MksE, the target, is a condensin complex protein from Bacteroidales. The site addressed here combined a largely nonpolar helical surface, bordered by lysines, with adjoining strands and a polar loop.

Target sequence: MKYVQQVFDRLSRGGFISSDSIDESTRNIFVDIEDHQDDYSEYFEQIGFILEEGTGFFYFSRRESKTALVDKLKRFGHWIDILDFLKAWEPALGPGFTFIHADLMIKIDSDIELREKAKSLYENKVKNDEICDRLMEELSRQGFIEQLDDVAQRYQVTAAYRYLEDMVELIAFNEEDEKSE

Starting minibinder, 94 residues: MSKEELVKKYASKLREFARLFEGGKKDEALDKGKDIVNEMERQIKDPNLLAEVIIEALHEVGMRPPTLEFFYRVLYKYFPDVVKNIISYFDAQE

Computed backbone of the complex, before any changes:
Amino acid sequence: MKYVQQVFDRLSRGGFISSDSIDESTRNIFVDIEDHQDDYSEYFEQIGFILEEGTGFFYFSRRESKTALVDKLKRFGHWIDILDFLKAWEPALGPGFTFIHADLMIKIDSDIELREKAKSLYENKVKNDEICDRLMEELSRQGFIEQLDDVAQRYQVTAAYRYLEDMVELIAFNEEDEKSE
Amino acid sequence: MSKEELVKKYASKLREFARLFEGGKKDEALDKGKDIVNEMERQIKDPNLLAEVIIEALHEVGMRPPTLEFFYRVLYKYFPDVVKNIISYFDAQE
Repeated sequence: MKYVQQVFDRLSRGGFISSDSIDESTRNIFVDIEDHQDDYSEYFEQIGFILEEGTGFFYFSRRESKTALVDKLKRFGHWIDILDFLKAWEPALGPGFTFIHADLMIKIDSDIELREKAKSLYENKVKNDEICDRLMEELSRQGFIEQLDDVAQRYQVTAAYRYLEDMVELIAFNEEDEKSE
Repeated sequence: MSKEELVKKYASKLREFARLFEGGKKDEALDKGKDIVNEMERQIKDPNLLAEVIIEALHEVGMRPPTLEFFYRVLYKYFPDVVKNIISYFDAQE
């Protein structure tokens, strides 16, 4: 186990480690977890974390305190709003998809329904550019997207985005919308 | 019923919900989750006690993240007033 501290530092804050990260350090950590998965799992269970595996990514789970359960309830509402926005913006969004910040802003400026969804993502009444910046920062911090090019503000979606897709699939069980199922 | 008895009762029902979801029976889990919260609202008229029992029962069960998120989805979709009161109640405790 070469990267115990790095794994803990990333995953204990609710982040993900994806196999397709553009960052070589992250890919090396992913491979080491995969190669020594039983050792990592056993170690982290001793300190109260369960190492979970999705398709191409790792994350932590644990028994939450009552305070953390309430905080997670608040944050889950925020993630529902983000997922609703992302699906309305680009239904084809998924691992490997690339996009630029400017295209997102153009879509928000031209689509009234998308603009209204964007405005509800953050409580402070902020401009569309600030909304996009906050969204990109938040998605990046969780490991769902990675910045390919700072100048062009180009991003690529990671494998960990499948976690969000699984949540969206749960949303799709709306009785009024089941005809598309 | 005391709070402790309510928590034990609804923790047991939430374990059944979790088993259904984790066993791949999403439709049955959805119906179970709705039934549990409807029963809780019928039995627990005080919104603050309801908030406490929900959070304490979830704490007792210790759901895995995908299972807890599915339950929170049920709450947000079908019981938004319950969600609002849980958040408001526990914010006031801080």

The binder presented helices 3, 4 and 5 to the target, with helix 4 lying against target L69, L73 and F76. Each mutant was made from the incumbent, the best design at that point, and compared with it. All structures were predicted, and every outcome was inferred from them without any measurement.

## Mutant 1: Y76H

Y76H, in binder helix 4, ranked about level with the starting design, which stayed the incumbent. Tyrosine had rested against target L73, F76, G77 and I80. Histidine kept only the I80 packing but preserved the hydrogen bond to the L73 backbone, which may explain why the smaller ring was tolerated.

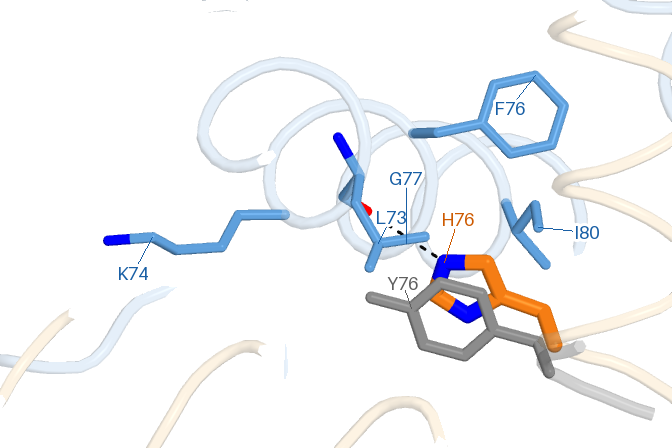
Y76H beside target L73, F76, G77 and I80, with the old side chain gray, the new one orange and target residues blue. Throughout, dashed lines are the polar contacts of just the one model drawn; some don't hold up in repeat predictions, and the text doesn't count them.

## Mutant 2: Y72W

One turn earlier, Y72W left the ranking essentially unchanged and was not kept. Tryptophan covered target L69, L73 and F76, giving up tyrosine's contact with target K72 and its hydrogen bond to the L69 backbone. The broader ring may have offset those losses.

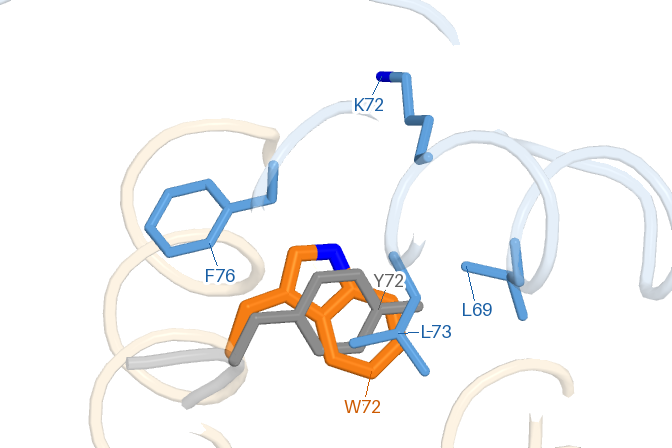
Y72W among target L69, K72, L73 and F76.

## Mutant 3: V61G

V61G, in helix 3, made no appreciable difference to the modelled interaction. Neither valine nor glycine engaged the target consistently, so there was little interface to lose. Valine stayed.

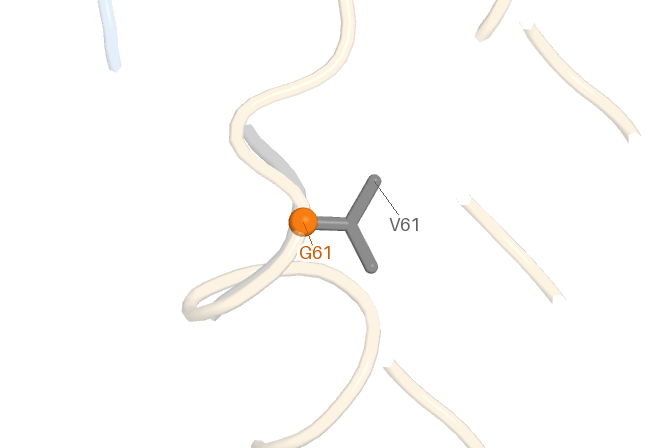
V61G, with no target residue near enough to be shown.

## Mutant 4: R73A

R73A, in helix 4, ranked far better and became the incumbent. Arginine had lain against target F76 and I171 with no salt bridge; alanine retained the F76 contact. Binder Y76 gained a hydrogen bond to the backbone of target G77, and binder K77 reached target E178, while binder K26 left target L170. Removing a bulky, charged group from nonpolar surroundings probably let the helix seat more closely.

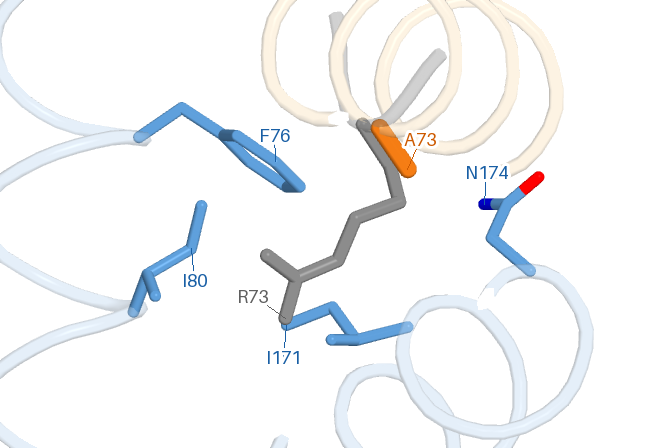
R73A with target F76, I80, I171 and N174.

## Mutant 5: F21L

With F21L in helix 1, the modelled interaction held steady and the incumbent stood. Leucine lost phenylalanine's contact with target L170, and binder K77 parted from target E178. A new salt bridge between binder K26 and target D166 may have compensated.

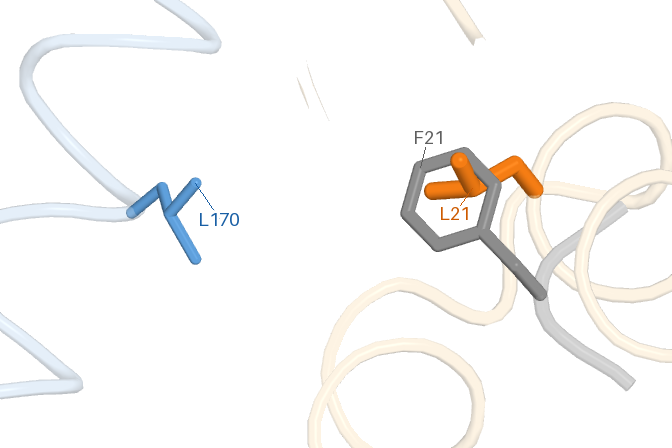
F21L near target L170.

## Mutant 6: E69M

E69M, in helix 4, made the modelled interaction far weaker and was dropped. Glutamate had touched target F76 and Y163 and hydrogen-bonded to the latter. Methionine met target F76 and M167 but formed no such bond, and binder Y76 lost its bond to target G77. Nonpolar contact apparently could not replace a polar partner for the target's tyrosine.

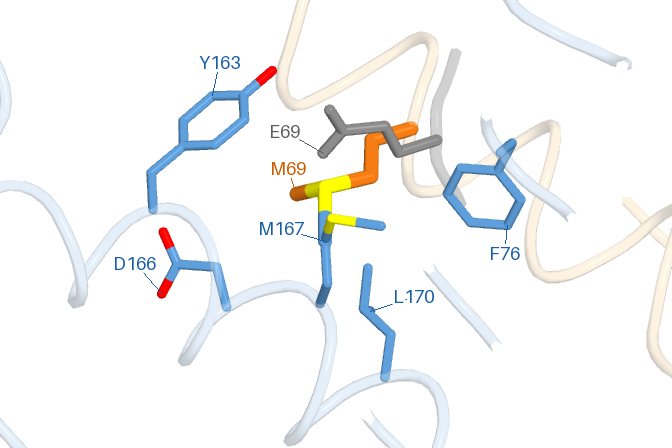
E69M amid target F76, Y163 and M167.

## Mutant 7: P65L

P65L, at the start of helix 4, ranked better and was carried forward. Proline had contacted only target S61. Leucine also reached target Y59 and Y163, and a backbone hydrogen bond to S61 appeared. Replacing proline frees a backbone NH, and leucine suits aromatic neighbours, so both main chain and side chain may have contributed.

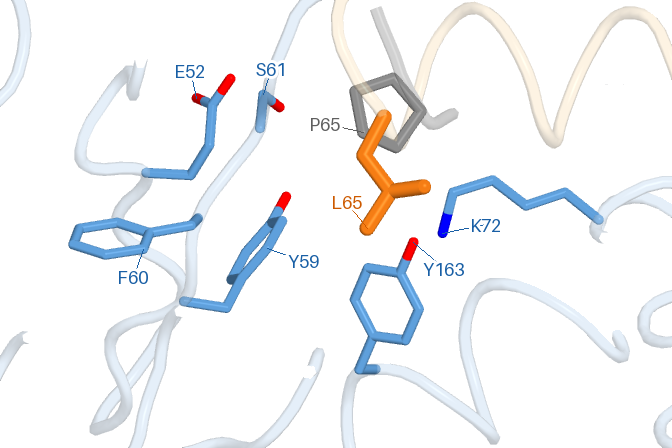
P65L with target Y59, S61 and Y163.

## Mutant 8: L65Y

At the same position, L65Y ranked worse, and leucine remained. Tyrosine still met target Y163 but lost target Y59 and S61, including the backbone hydrogen bond. The long, rigid ring seemed unable to settle where the branched leucine had fitted.

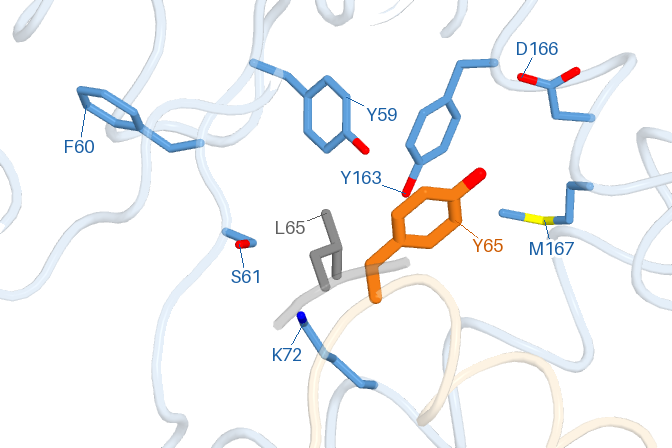
L65Y near target Y59, S61, K72 and Y163.

## Mutant 9: R64Q

The modelled interaction became far weaker with R64Q, in the loop before helix 4, so arginine was retained. It had formed a salt bridge with E52 on a target strand, whereas neutral glutamine found no lasting partner. Binder L65 also lost its hydrogen bond to target S61, suggesting that the bridge helped position the neighbouring backbone.

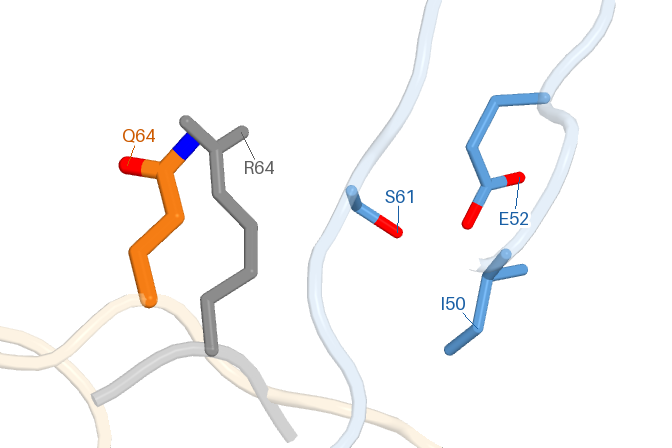
R64Q opposite target I50, E52 and S61.

## Mutant 10: R64Y

R64Y ranked far worse than the incumbent and was discarded. Tyrosine leaned on target I50 but had no charge to offer target E52. Gains in helix 3, including a hydrogen bond from binder H59 to the backbone of target E64, apparently did not make up for the missing salt bridge.

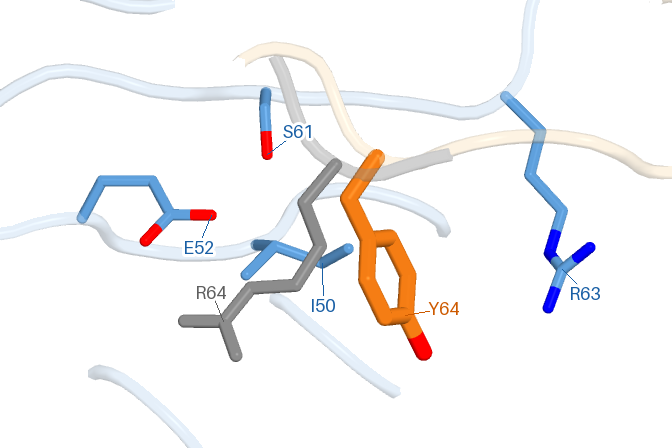
R64Y with target I50, E52, S61 and R63.

## Mutant 11: L30A

L30A, in helix 2, left the ranking much as it was and was not adopted. Alanine still touched target F173, as leucine had, which suggested that the extra bulk contributed little there.

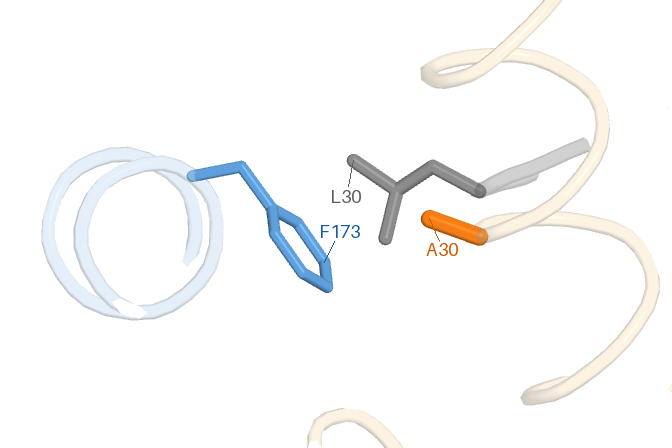
L30A beside target F173.

## Mutant 12: E69N

E69N strengthened the modelled interaction and joined the incumbent. Asparagine preserved the hydrogen bond to target Y163, while its packing shifted from target F76 and Y163 to M167. Among other rearrangements, binder K26 formed a salt bridge with target E169, and binder E56 lost one with target K66. Read alongside E69M, the result suggested a preference for a compact side chain still able to hydrogen-bond.

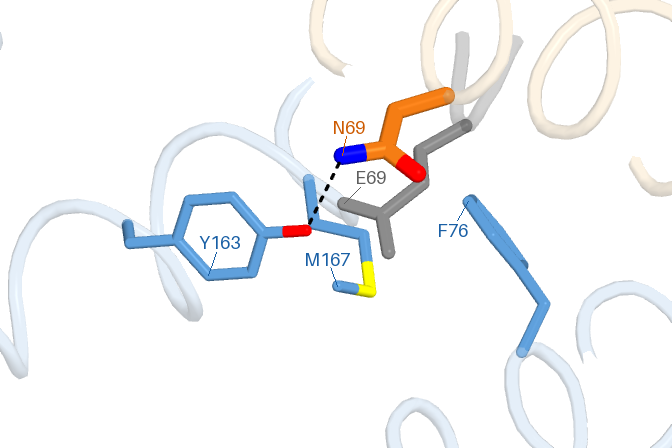
E69N with target F76, Y163 and M167.

## Mutant 13: E60S

The ranking scarcely moved with E60S in helix 3, and glutamate stayed. A backbone hydrogen bond to target R63 dwindled to a glancing contact, while binder N69 reached target F76. Either the bond mattered little or the changes balanced.

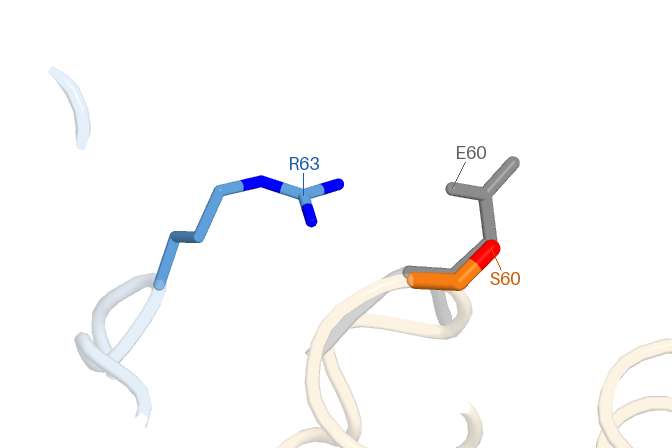
E60S next to target R63.

## Mutant 14: P66H

P66H, early in helix 4, ranked worse and was set aside. Proline had nestled against target E52 and Y59, whereas histidine only grazed target Y59, Y163, D166 and L170. Binder L65 also lost its packing against target S61. Proline's small, rigid ring probably helped hold this turn against the strands.

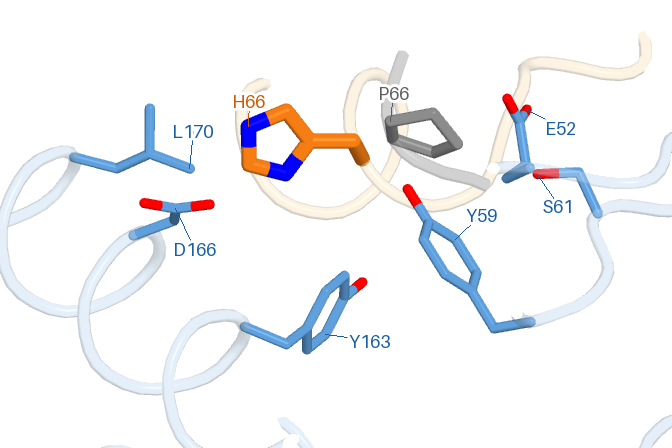
P66H among target E52, Y59, Y163, D166 and L170.

## Mutant 15: N69D

N69D weakened the modelled interaction, leaving asparagine in place. Aspartate kept the hydrogen bond to target Y163 and even added a salt bridge to target K72, so its own contacts did not explain the result. The cost may have come from partly burying a charge, or from losses elsewhere, including the bridge between binder K26 and target E169.

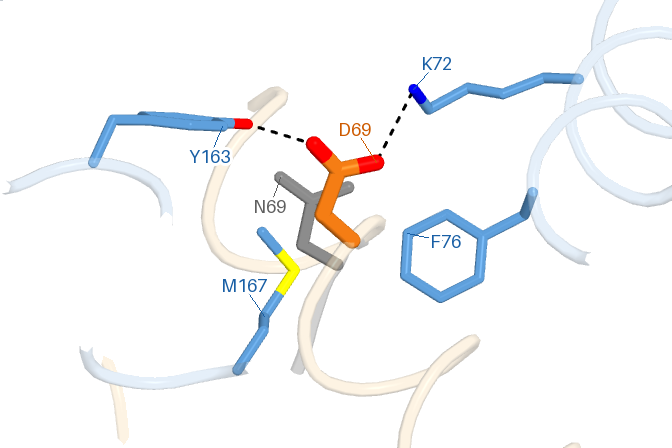
N69D with target K72, F76, Y163 and M167.

## Mutant 16: L68D

L68D, in helix 4, ranked far worse and was rejected. Leucine's contact with target L69 gave way to a salt bridge with target K72, and binder L65 lost its hydrogen bond to target S61. Stripping water from a carboxylate is costly, and beside this nonpolar surface the ion pair probably did not repay that cost.

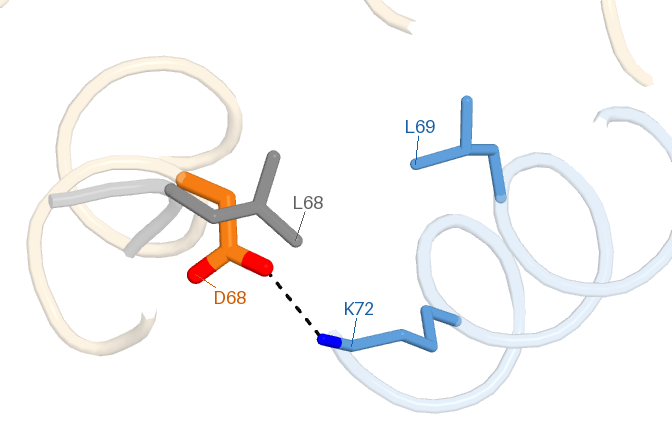
L68D beside target L69 and K72.

## Mutant 17: R64K

With R64K the modelled interaction was far weaker, and the incumbent stood. Arginine had both lain against target I50 and paired with target E52; lysine merely brushed E52. Positive charge alone thus seemed insufficient without the reach and hydrogen-bonding geometry of the guanidinium group.

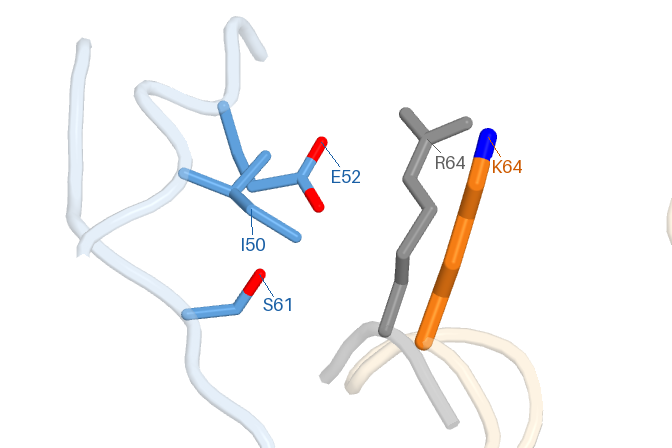
R64K facing target I50, E52 and S61.

## Mutant 18: A73S

A73S ranked on a par with the incumbent and did not replace it. Serine touched target F76 and L170 just as alanine did, consistent with a position that favored a small, uncharged residue and could accommodate a hydroxyl.

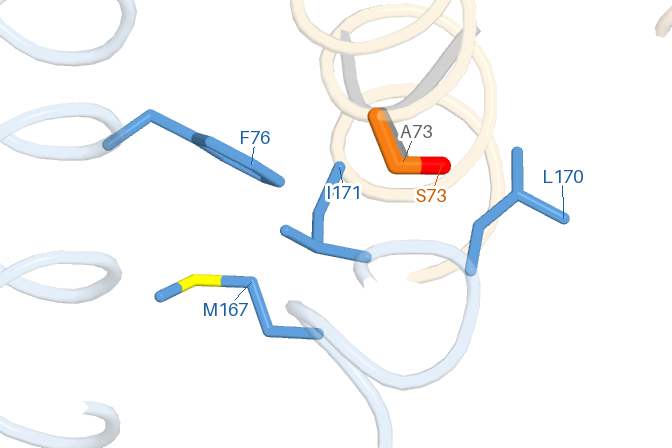
A73S with target F76, M167, L170 and I171.

## The final design

The best design combined R73A, P65L and E69N, all in helix 4, and ranked far better than the start. Its interface was predicted with confidence.

Final sequence: MSKEELVKKYASKLREFARLFEGGKKDEALDKGKDIVNEMERQIKDPNLLAEVIIEALHEVGMRLPTLNFFYAVLYKYFPDVVKNIISYFDAQE

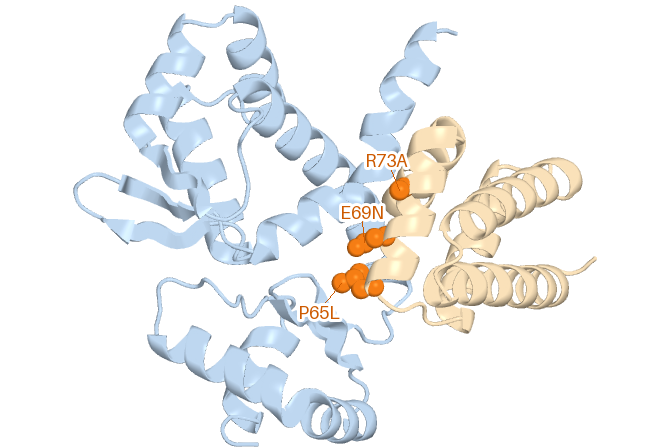
The final complex, with the target pale blue, the binder pale orange and side chains differing from the start as orange spheres.

## What MksE asked of a binder

The predictions were most sensitive to binder helix 4 and the loop before it. They favored arginine at 64 to pair with target E52, leucine at 65 and proline at 66 against the strands, and leucine at 68 against target L69. Position 69 did best with a short, neutral partner for target Y163, and position 73 with alanine or serine beside target F76.

Binder positions 72 and 76 covered the target helix, and each tolerated another aromatic ring. Binder V83, I86, I87 and F90 extended the nonpolar face, and binder D91 paired with target K74, although these went untested.

The predictions disfavored replacing binder R64, even with lysine, and penalized tyrosine at 65, histidine at 66, methionine at 69 and arginine at 73. They also disfavored aspartate at 68 or 69, where a new salt bridge to target K72 came with a weaker modelled interaction.